# Shaping a minibinder against a Streptomyces peptidoglycan-binding protein

Our target was a peptidoglycan-binding domain-containing protein from Streptomyces, or possibly one domain of it: MSAESFGTLATNNLGLTERQAKDVQLWLRWNYEYTGSIDGLLGTNSWKAMQRHLAARWGYNDSIDGIVGTNTIKALQRMLRGHGYNGPIDGIAGDGTRAAFAKFADVHG

We began with this 65-residue minibinder: QLTPEELFKEYVKEIKKLEEKGSVKEAEKALDKYAKLFKKAGADPKIFKEAAKAYFETEDEIKAR

Here is the predicted structure of the unmutated complex.
């Protein structure tokens, strides 16, 4: 049984490599109060810190709950416009969103 | 008072010593300690990226042993 299948170990790297995710976690630690491990697994605490960033700068106005839902992805997509995302702000983390998120991680990591 | 560059040199000395001890957890604590010191000293964001790079190199070296 994988961690995803267990249901309580929800992580979502959105296609980032382990190193890219670690780089994002350090950036979140230093700028948005991420207190979890630098383990390359973007879990609930990583996503709460990302939501704090998205709320401060990118129009996220929903709960800081670590849930990667439609509103979180819409705000992420707004941010990713600066990192090569050309698709719609639709809250669907498709290939274009994932590619741009990798570019964000390379710059901010 | 140390400049950001002097702080970075002290950080590298500390993290290399921790690499010899084989402790990733202590190396991570050192990075956190120095990240606060860099911020207080007004360090350029590039210093933070270089500090993270040194930490990951140390982590990789410890895990390769």
């Amino acid at each position: 049984m994988s961690a995803e299948s267990f249901g309580t170990l929800a992580t979502n790297n959105l296609g980032l490599t382990e190193r890219q995710a670690k780089d994002v976690q350090l950036w979140l630690r230093w700028n948005y109060e991420y207190t979890g491990s630098i383990d390359g697994l973007l879990g609930t605490n990583s996503w709460k810190a990302m939501q704090r960033h998205l709320a401060a700068r990118w129009g996220y106005n929903d709960s800081i709950d670590g849930i990667v839902g439609t509103n979180t992805i819409k705000a992420l997509q707004r941010m990713l416009r600066g990192h090569g995302y050309n698709g719609p702000i639709d809250g669907i983390a498709g290939d274009g969103t994932r590619a741009a998120f990798a570019k964000f991680a390379d710059v901010h990591g | 008072q140390l400049t950001p560059e002097e702080l970075f040199k002290e950080y590298v000395k500390e993290i290399k010593k921790l690499e010899e001890k084989g402790s990733v957890k202590e190396a991570e604590k050192a990075l956190d300690k120095y990240a606060k010191l860099f911020k207080k000293a007004g360090a350029d964001p590039k210093i933070f990226k270089e500090a993270a790079k040194a930490y990951f190199e140390t982590e990789d070296e410890i895990k390769a042993r």

The site lay mostly on target helices. From the binder's second helix, Leu31 rested against the target's Leu26 and Trp30, Ala35 also met Trp30, and Glu28 and Asp32 formed salt bridges with Arg29. From its third helix, Phe48 touched Trp30, Lys49 hydrogen-bonded to the backbone of Gly109, and Phe56 lay across Arg19, Lys22 and Leu26. Binder Glu59 paired with target Lys22, while binder Lys63 sat near that same positive charge.

Every structure and outcome here was computed rather than measured, with each change judged from its predicted interface. Each step altered the running best, initially the starting design.

## Step 1: Phe56Leu

Phe56Leu, in the third helix, was predicted to be damaging. The ring had covered target Arg19, Lys22 and Leu26, and with leucine the binder could no longer be placed reliably. In this background, the smaller side chain may have buried too little surface.

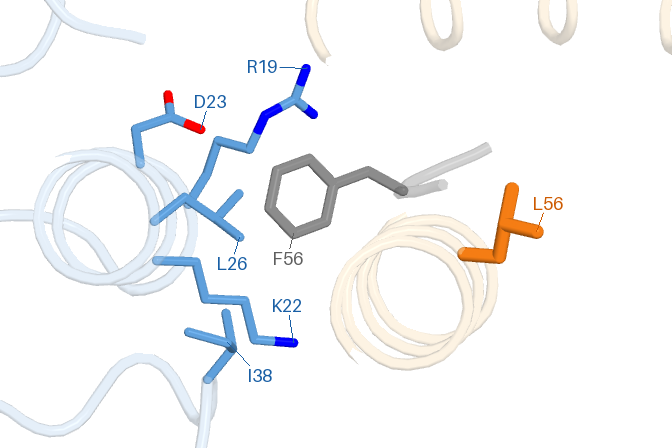
Phe56Leu, with the old side chain in gray, the new one in orange, and target residues including Arg19, Lys22 and Leu26 in blue. These views use one predicted model apiece and draw its polar contacts as dashes; the description keeps to bonds found in a majority of the models.

## Step 2: Ala52Arg, Glu57Asp and Glu59Ile

Together, Ala52Arg, Glu57Asp and Glu59Ile were predicted to be tolerated, with no real change, so the starting design stayed. Ala52 had only grazed target Leu26 and Trp30. Arginine lay against both, formed a salt bridge with Asp23 and hydrogen-bonded to the backbone of His108 and Gly109. Binder Asp32 also gained a hydrogen bond to Trp30.

On the other side of the ledger, Ile59 gave up the salt bridge to target Lys22, and binder Lys49 lost its bond to Gly109. Position 57 made no lasting contact either way. The gains and losses may have cancelled.

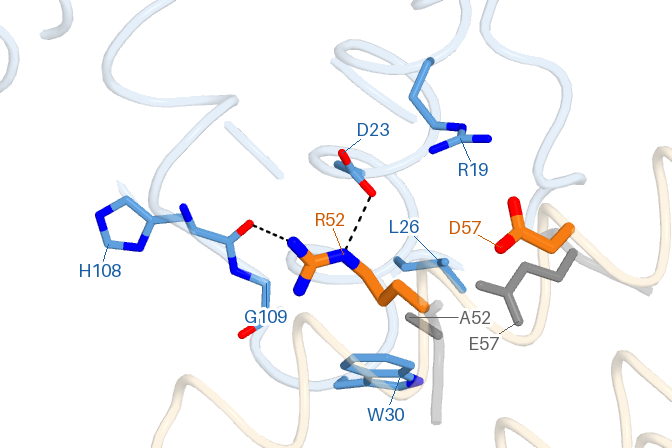
Ala52Arg and Glu57Asp, with target Arg19, Asp23, Leu26, Trp30, His108 and Gly109.

## Step 3: Glu28Ala, Phe56Glu and Glu59Phe

The combination of Glu28Ala, Phe56Glu and Glu59Phe was predicted to be damaging, and it yielded no dependable model of the complex. It removed the acids paired with target Arg29 and Lys22 and put a charge where a ring had covered Leu26. Any of these changes could have contributed.

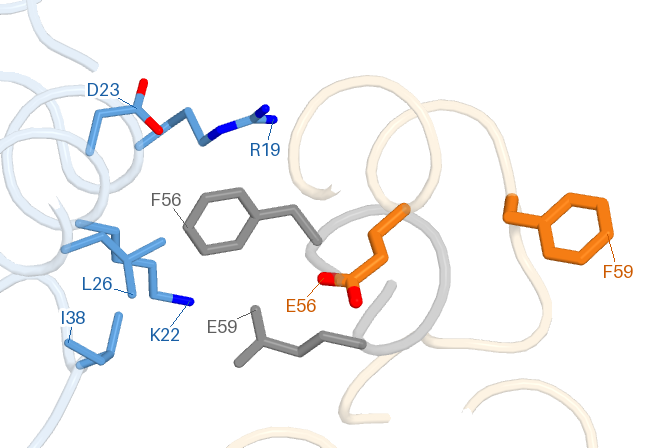
Phe56Glu and Glu59Phe, laid onto the earlier design's pose beside target Arg19, Lys22 and Leu26.

## Step 4: Leu31Val, Ala52Arg and Phe56Leu

Leu31Val, Ala52Arg and Phe56Leu were jointly predicted to be advantageous, and all three entered the running best. Val31 kept its contact with target Trp30 but let go of Leu26. Where alanine had hardly reached the target, Arg52 stretched along Leu26, Trp27 and Trp30, paired with Asp23 and hydrogen-bonded to His108. Arginine suits such a spot, having a hydrocarbon stem for nonpolar neighbours and a charged tip for polar ones.

Leu56 retained the ring's partners and added Asp23. Binder Tyr55 settled against Leu26, while Lys49 lost its bond to Gly109. Notice that Phe56Leu had been unfavorable alone, so its accompanying substitutions mattered.

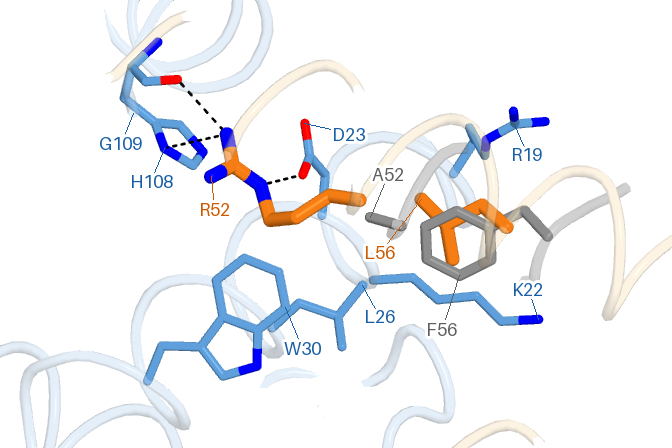
Phe56Leu and Ala52Arg among target residues including Arg19, Asp23, Leu26, Trp30 and His108.

## Step 5: Phe38Ala

In the second helix, Phe38Ala was predicted to be severely damaging. Phe38 had made no consistent contact with the target, yet without it the binder's placement became uncertain. The contacts did not explain this; perhaps the ring supported the binder's own fold.

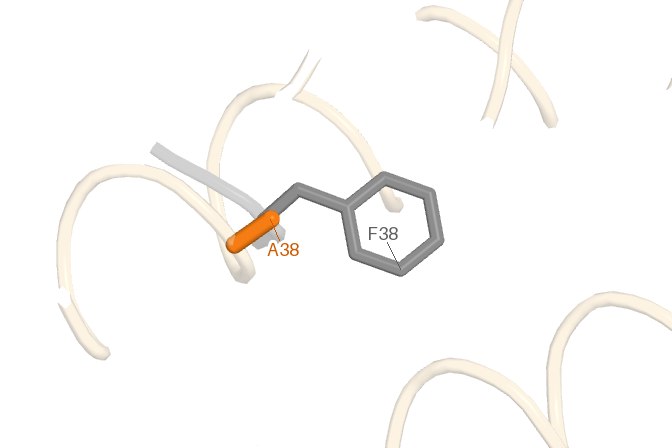
Phe38Ala, superimposed on the earlier design's pose, with no target residue near enough to draw.

## Step 6: Arg52His, Leu56Met and Asp60Glu

Next came Arg52His, Leu56Met and Asp60Glu, a set predicted to be highly damaging. No trustworthy arrangement emerged. Histidine, shorter than arginine and mostly uncharged, probably could not reproduce the links to target Asp23 and His108. However, Leu56's packing and Asp60's salt bridge with target Arg19 were also at stake, so the cause remained open.

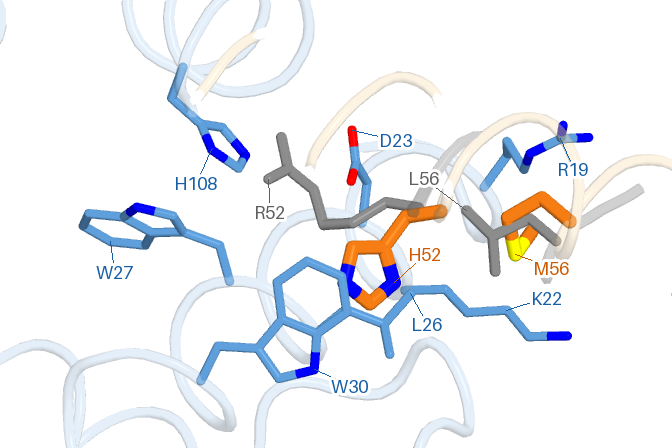
Arg52His and Leu56Met, overlaid on the earlier pose near target Arg19, Asp23, Trp27, Trp30 and His108.

## Step 7: Glu57Arg

The charge reversal Glu57Arg was predicted to be strongly damaging. Glu57, in the third helix, had only brushed target Arg19, but with arginine the binder found no clear position. Repulsion between the positive side chains was a plausible reason, since charges can act without close packing.

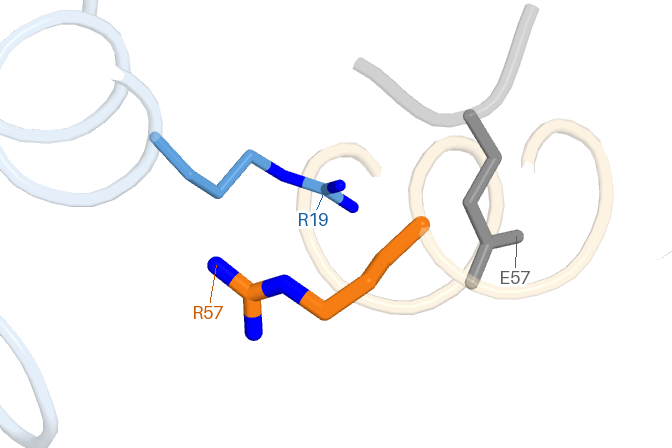
Glu57Arg, placed on the earlier pose next to target Arg19.

## Step 8: Ala51Tyr

Ala51Tyr was predicted to be very damaging. This third-helix alanine had sat just within reach of target Trp30, and the tyrosine variant could not be positioned with confidence. There may have been no room for a large ring beside the tryptophan.

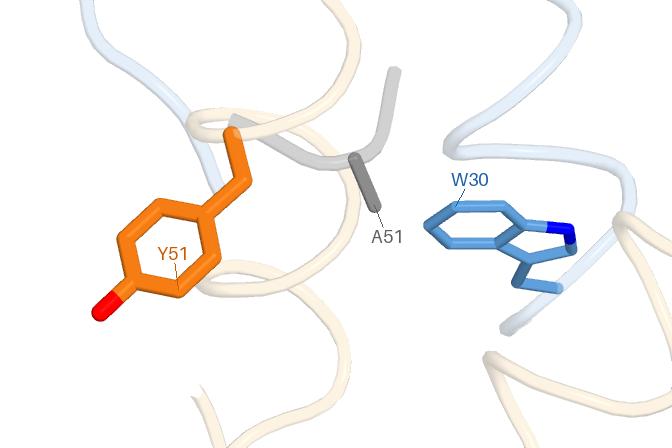
Ala51Tyr, laid onto the earlier pose beside target Trp30.

## Step 9: Asp32Trp, Arg52Phe and Glu59Asp

Made together, Asp32Trp, Arg52Phe and Glu59Asp were predicted to be severely damaging. The old residues had formed salt bridges with target Arg29, Asp23 and Lys22, respectively, and the variant had no reliable pose. Aromatic rings cannot replace those charge pairs, and aspartate reaches less far than glutamate, but the effects could not be separated.

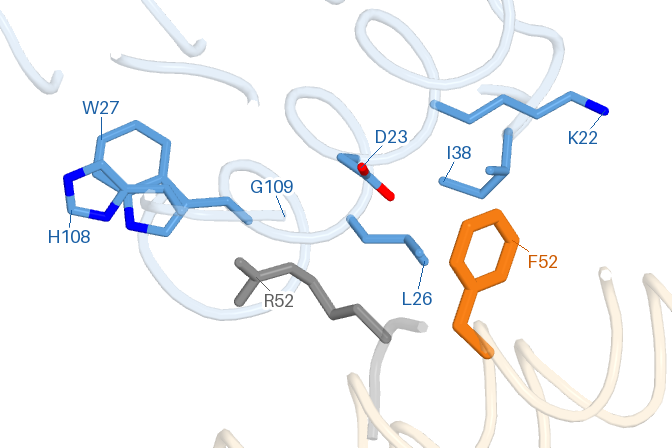
Arg52Phe, with target residues including Asp23, Leu26, Trp27 and His108.

## Step 10: Leu56Phe

Restoring the original ring with Leu56Phe was predicted to be damaging. Phenylalanine kept all of leucine's partners and even reached target Ile38, but binder Arg52 lost its contact with Trp27. Compare step 1, where phenylalanine was preferred. With Val31 and Arg52 present, the preference reversed, possibly because the ring disturbed the arginine one helical turn away.

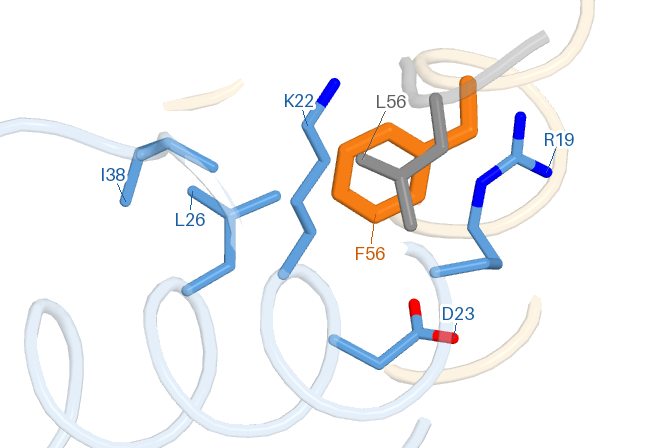
Leu56Phe against target Arg19, Lys22, Asp23, Leu26 and Ile38.

## Step 11: Phe48Ala

The substitution Phe48Ala was predicted to be damaging. Alanine still touched target Trp30, and binder Lys49 gained a contact with Val107. A methyl group, though, probably covered the tryptophan less well than a phenyl ring had.

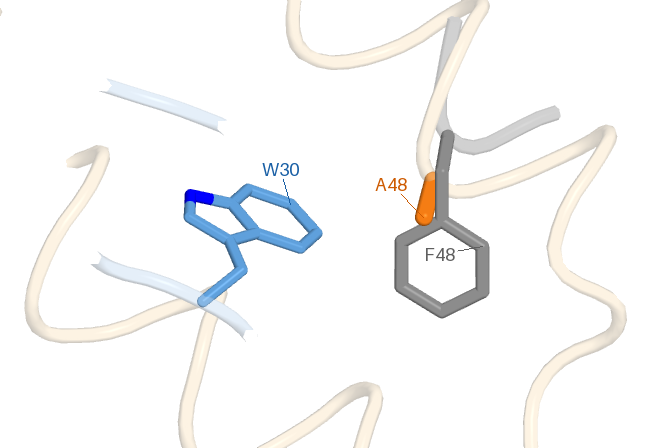
Phe48Ala beside target Trp30.

## Step 12: Phe48Trp

Enlarging the same side chain with Phe48Trp was also predicted to be damaging. Contact with target Trp30 persisted, so the contacts alone offered no explanation. With both a smaller and a larger residue disfavored, phenylalanine seemed the closest fit of the three.

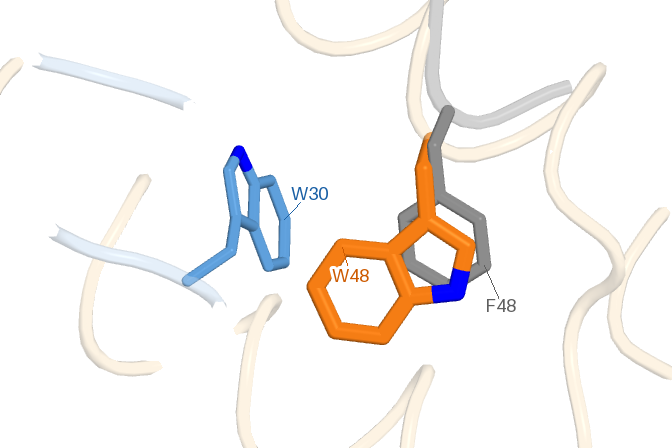
Phe48Trp next to target Trp30.

## Step 13: Lys9Glu, Val12Leu and Lys36Met

Lys9Glu and Val12Leu in the first helix, with Lys36Met in the second, were predicted to be advantageous and were carried forward. None of these positions engaged the target steadily, before or after. Better internal packing or a more negative overall charge might have helped, but no single substitution could take the credit.

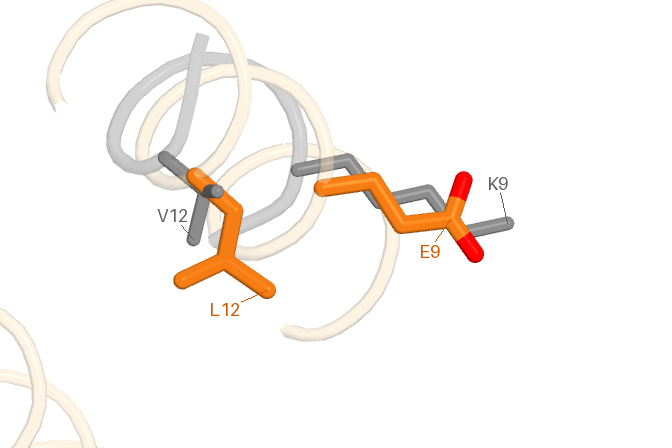
Lys9Glu and Val12Leu, with no target residue close enough to appear.

## Step 14: Leu56Glu

Leu56Glu was predicted to be highly damaging, leaving the binder without a well-defined placement. Target Arg19 and Lys22 might seem to invite an acid, but leucine had also lain against Asp23 and Leu26. Burying a carboxylate beside another acid and a nonpolar side chain was probably costly.

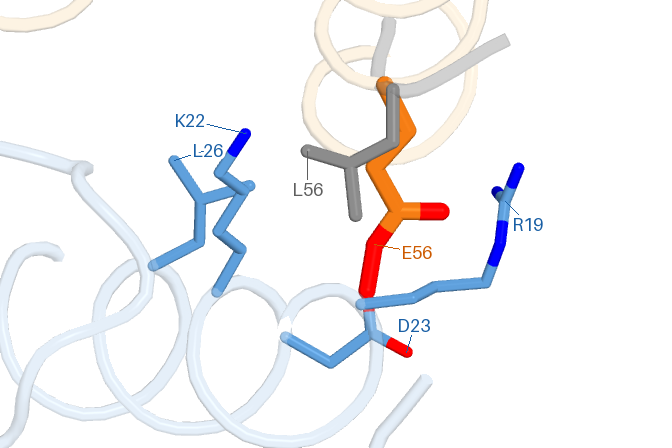
Leu56Glu, overlaid on the earlier pose among target Arg19, Lys22, Asp23 and Leu26.

## Step 15: Glu57Asp

Glu57Asp, which removed one methylene group, was predicted to be strongly advantageous and joined the running best. A glancing contact with target Arg19 became a salt bridge. The backbone of binder Leu56 also gained a hydrogen bond to Arg19, although that leucine lost touch with Leu26, and binder Glu28 now met Ile38.

The shorter acid apparently suited the position of Arg19 here. In step 2, among different substitutions, it had formed no such bridge, so the benefit probably depended on its surroundings.

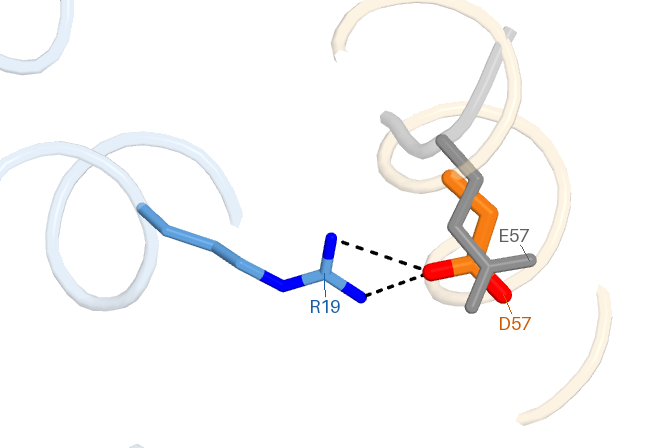
Glu57Asp beside target Arg19.

## Step 16: Arg52Met, Leu56Phe and Glu59Ile

As a group, Arg52Met, Leu56Phe and Glu59Ile were predicted to be severely damaging, and no convincing complex resulted. Methionine could mimic arginine's stem but not its bonds to target Asp23 and His108. Isoleucine could not pair with Lys22, and phenylalanine replaced the leucine nestled by Arg19. Lost charge pairing was a likely contributor.

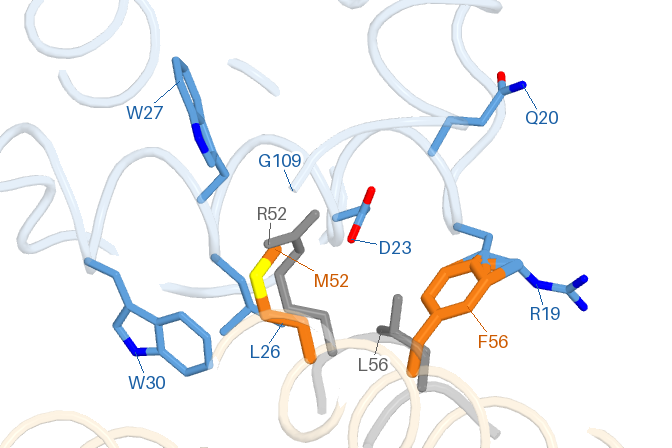
Arg52Met and Leu56Phe, with target residues including Arg19, Asp23, Leu26, Trp27 and Trp30.

## The resulting design and what this target wants

The best design overall came from step 15: QLTPEELFEEYLKEIKKLEEKGSVKEAEKAVDKYAMLFKKAGADPKIFKEARKAYLDTEDEIKAR

It carried Lys9Glu, Val12Leu, Leu31Val, Lys36Met, Ala52Arg, Phe56Leu and Glu57Asp. Its interface was modelled with confidence and predicted to be far better than the one we began with.

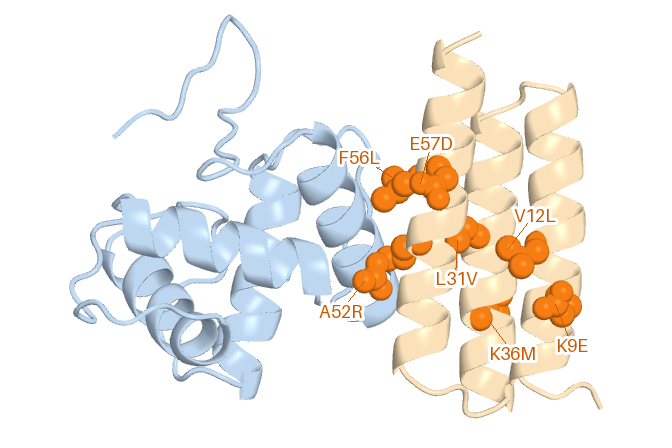
The whole final complex, with the target in pale blue, the binder in pale orange and side chains that differ from the start as orange spheres.

The predictions favored a nonpolar centre, with binder Val31, Ala35 and Phe48 around target Trp30 and binder Tyr55 against Leu26. They favored arginine at 52, reaching past that centre to target Asp23 and His108, in company with leucine at 56. Around these, they favored acids facing the target's basic residues: Glu28 and Asp32 for Arg29, Glu59 for Lys22, and Asp57 and Asp60 for Arg19. Among those acids, only position 57 was tested alone.

They disfavored arginine at 57, glutamate at 56, a bulky ring at 51, shrinking or enlarging Phe48, and trimming Phe38, even though it lay off the interface. Every replacement of Arg52 also fared badly, although always alongside other substitutions.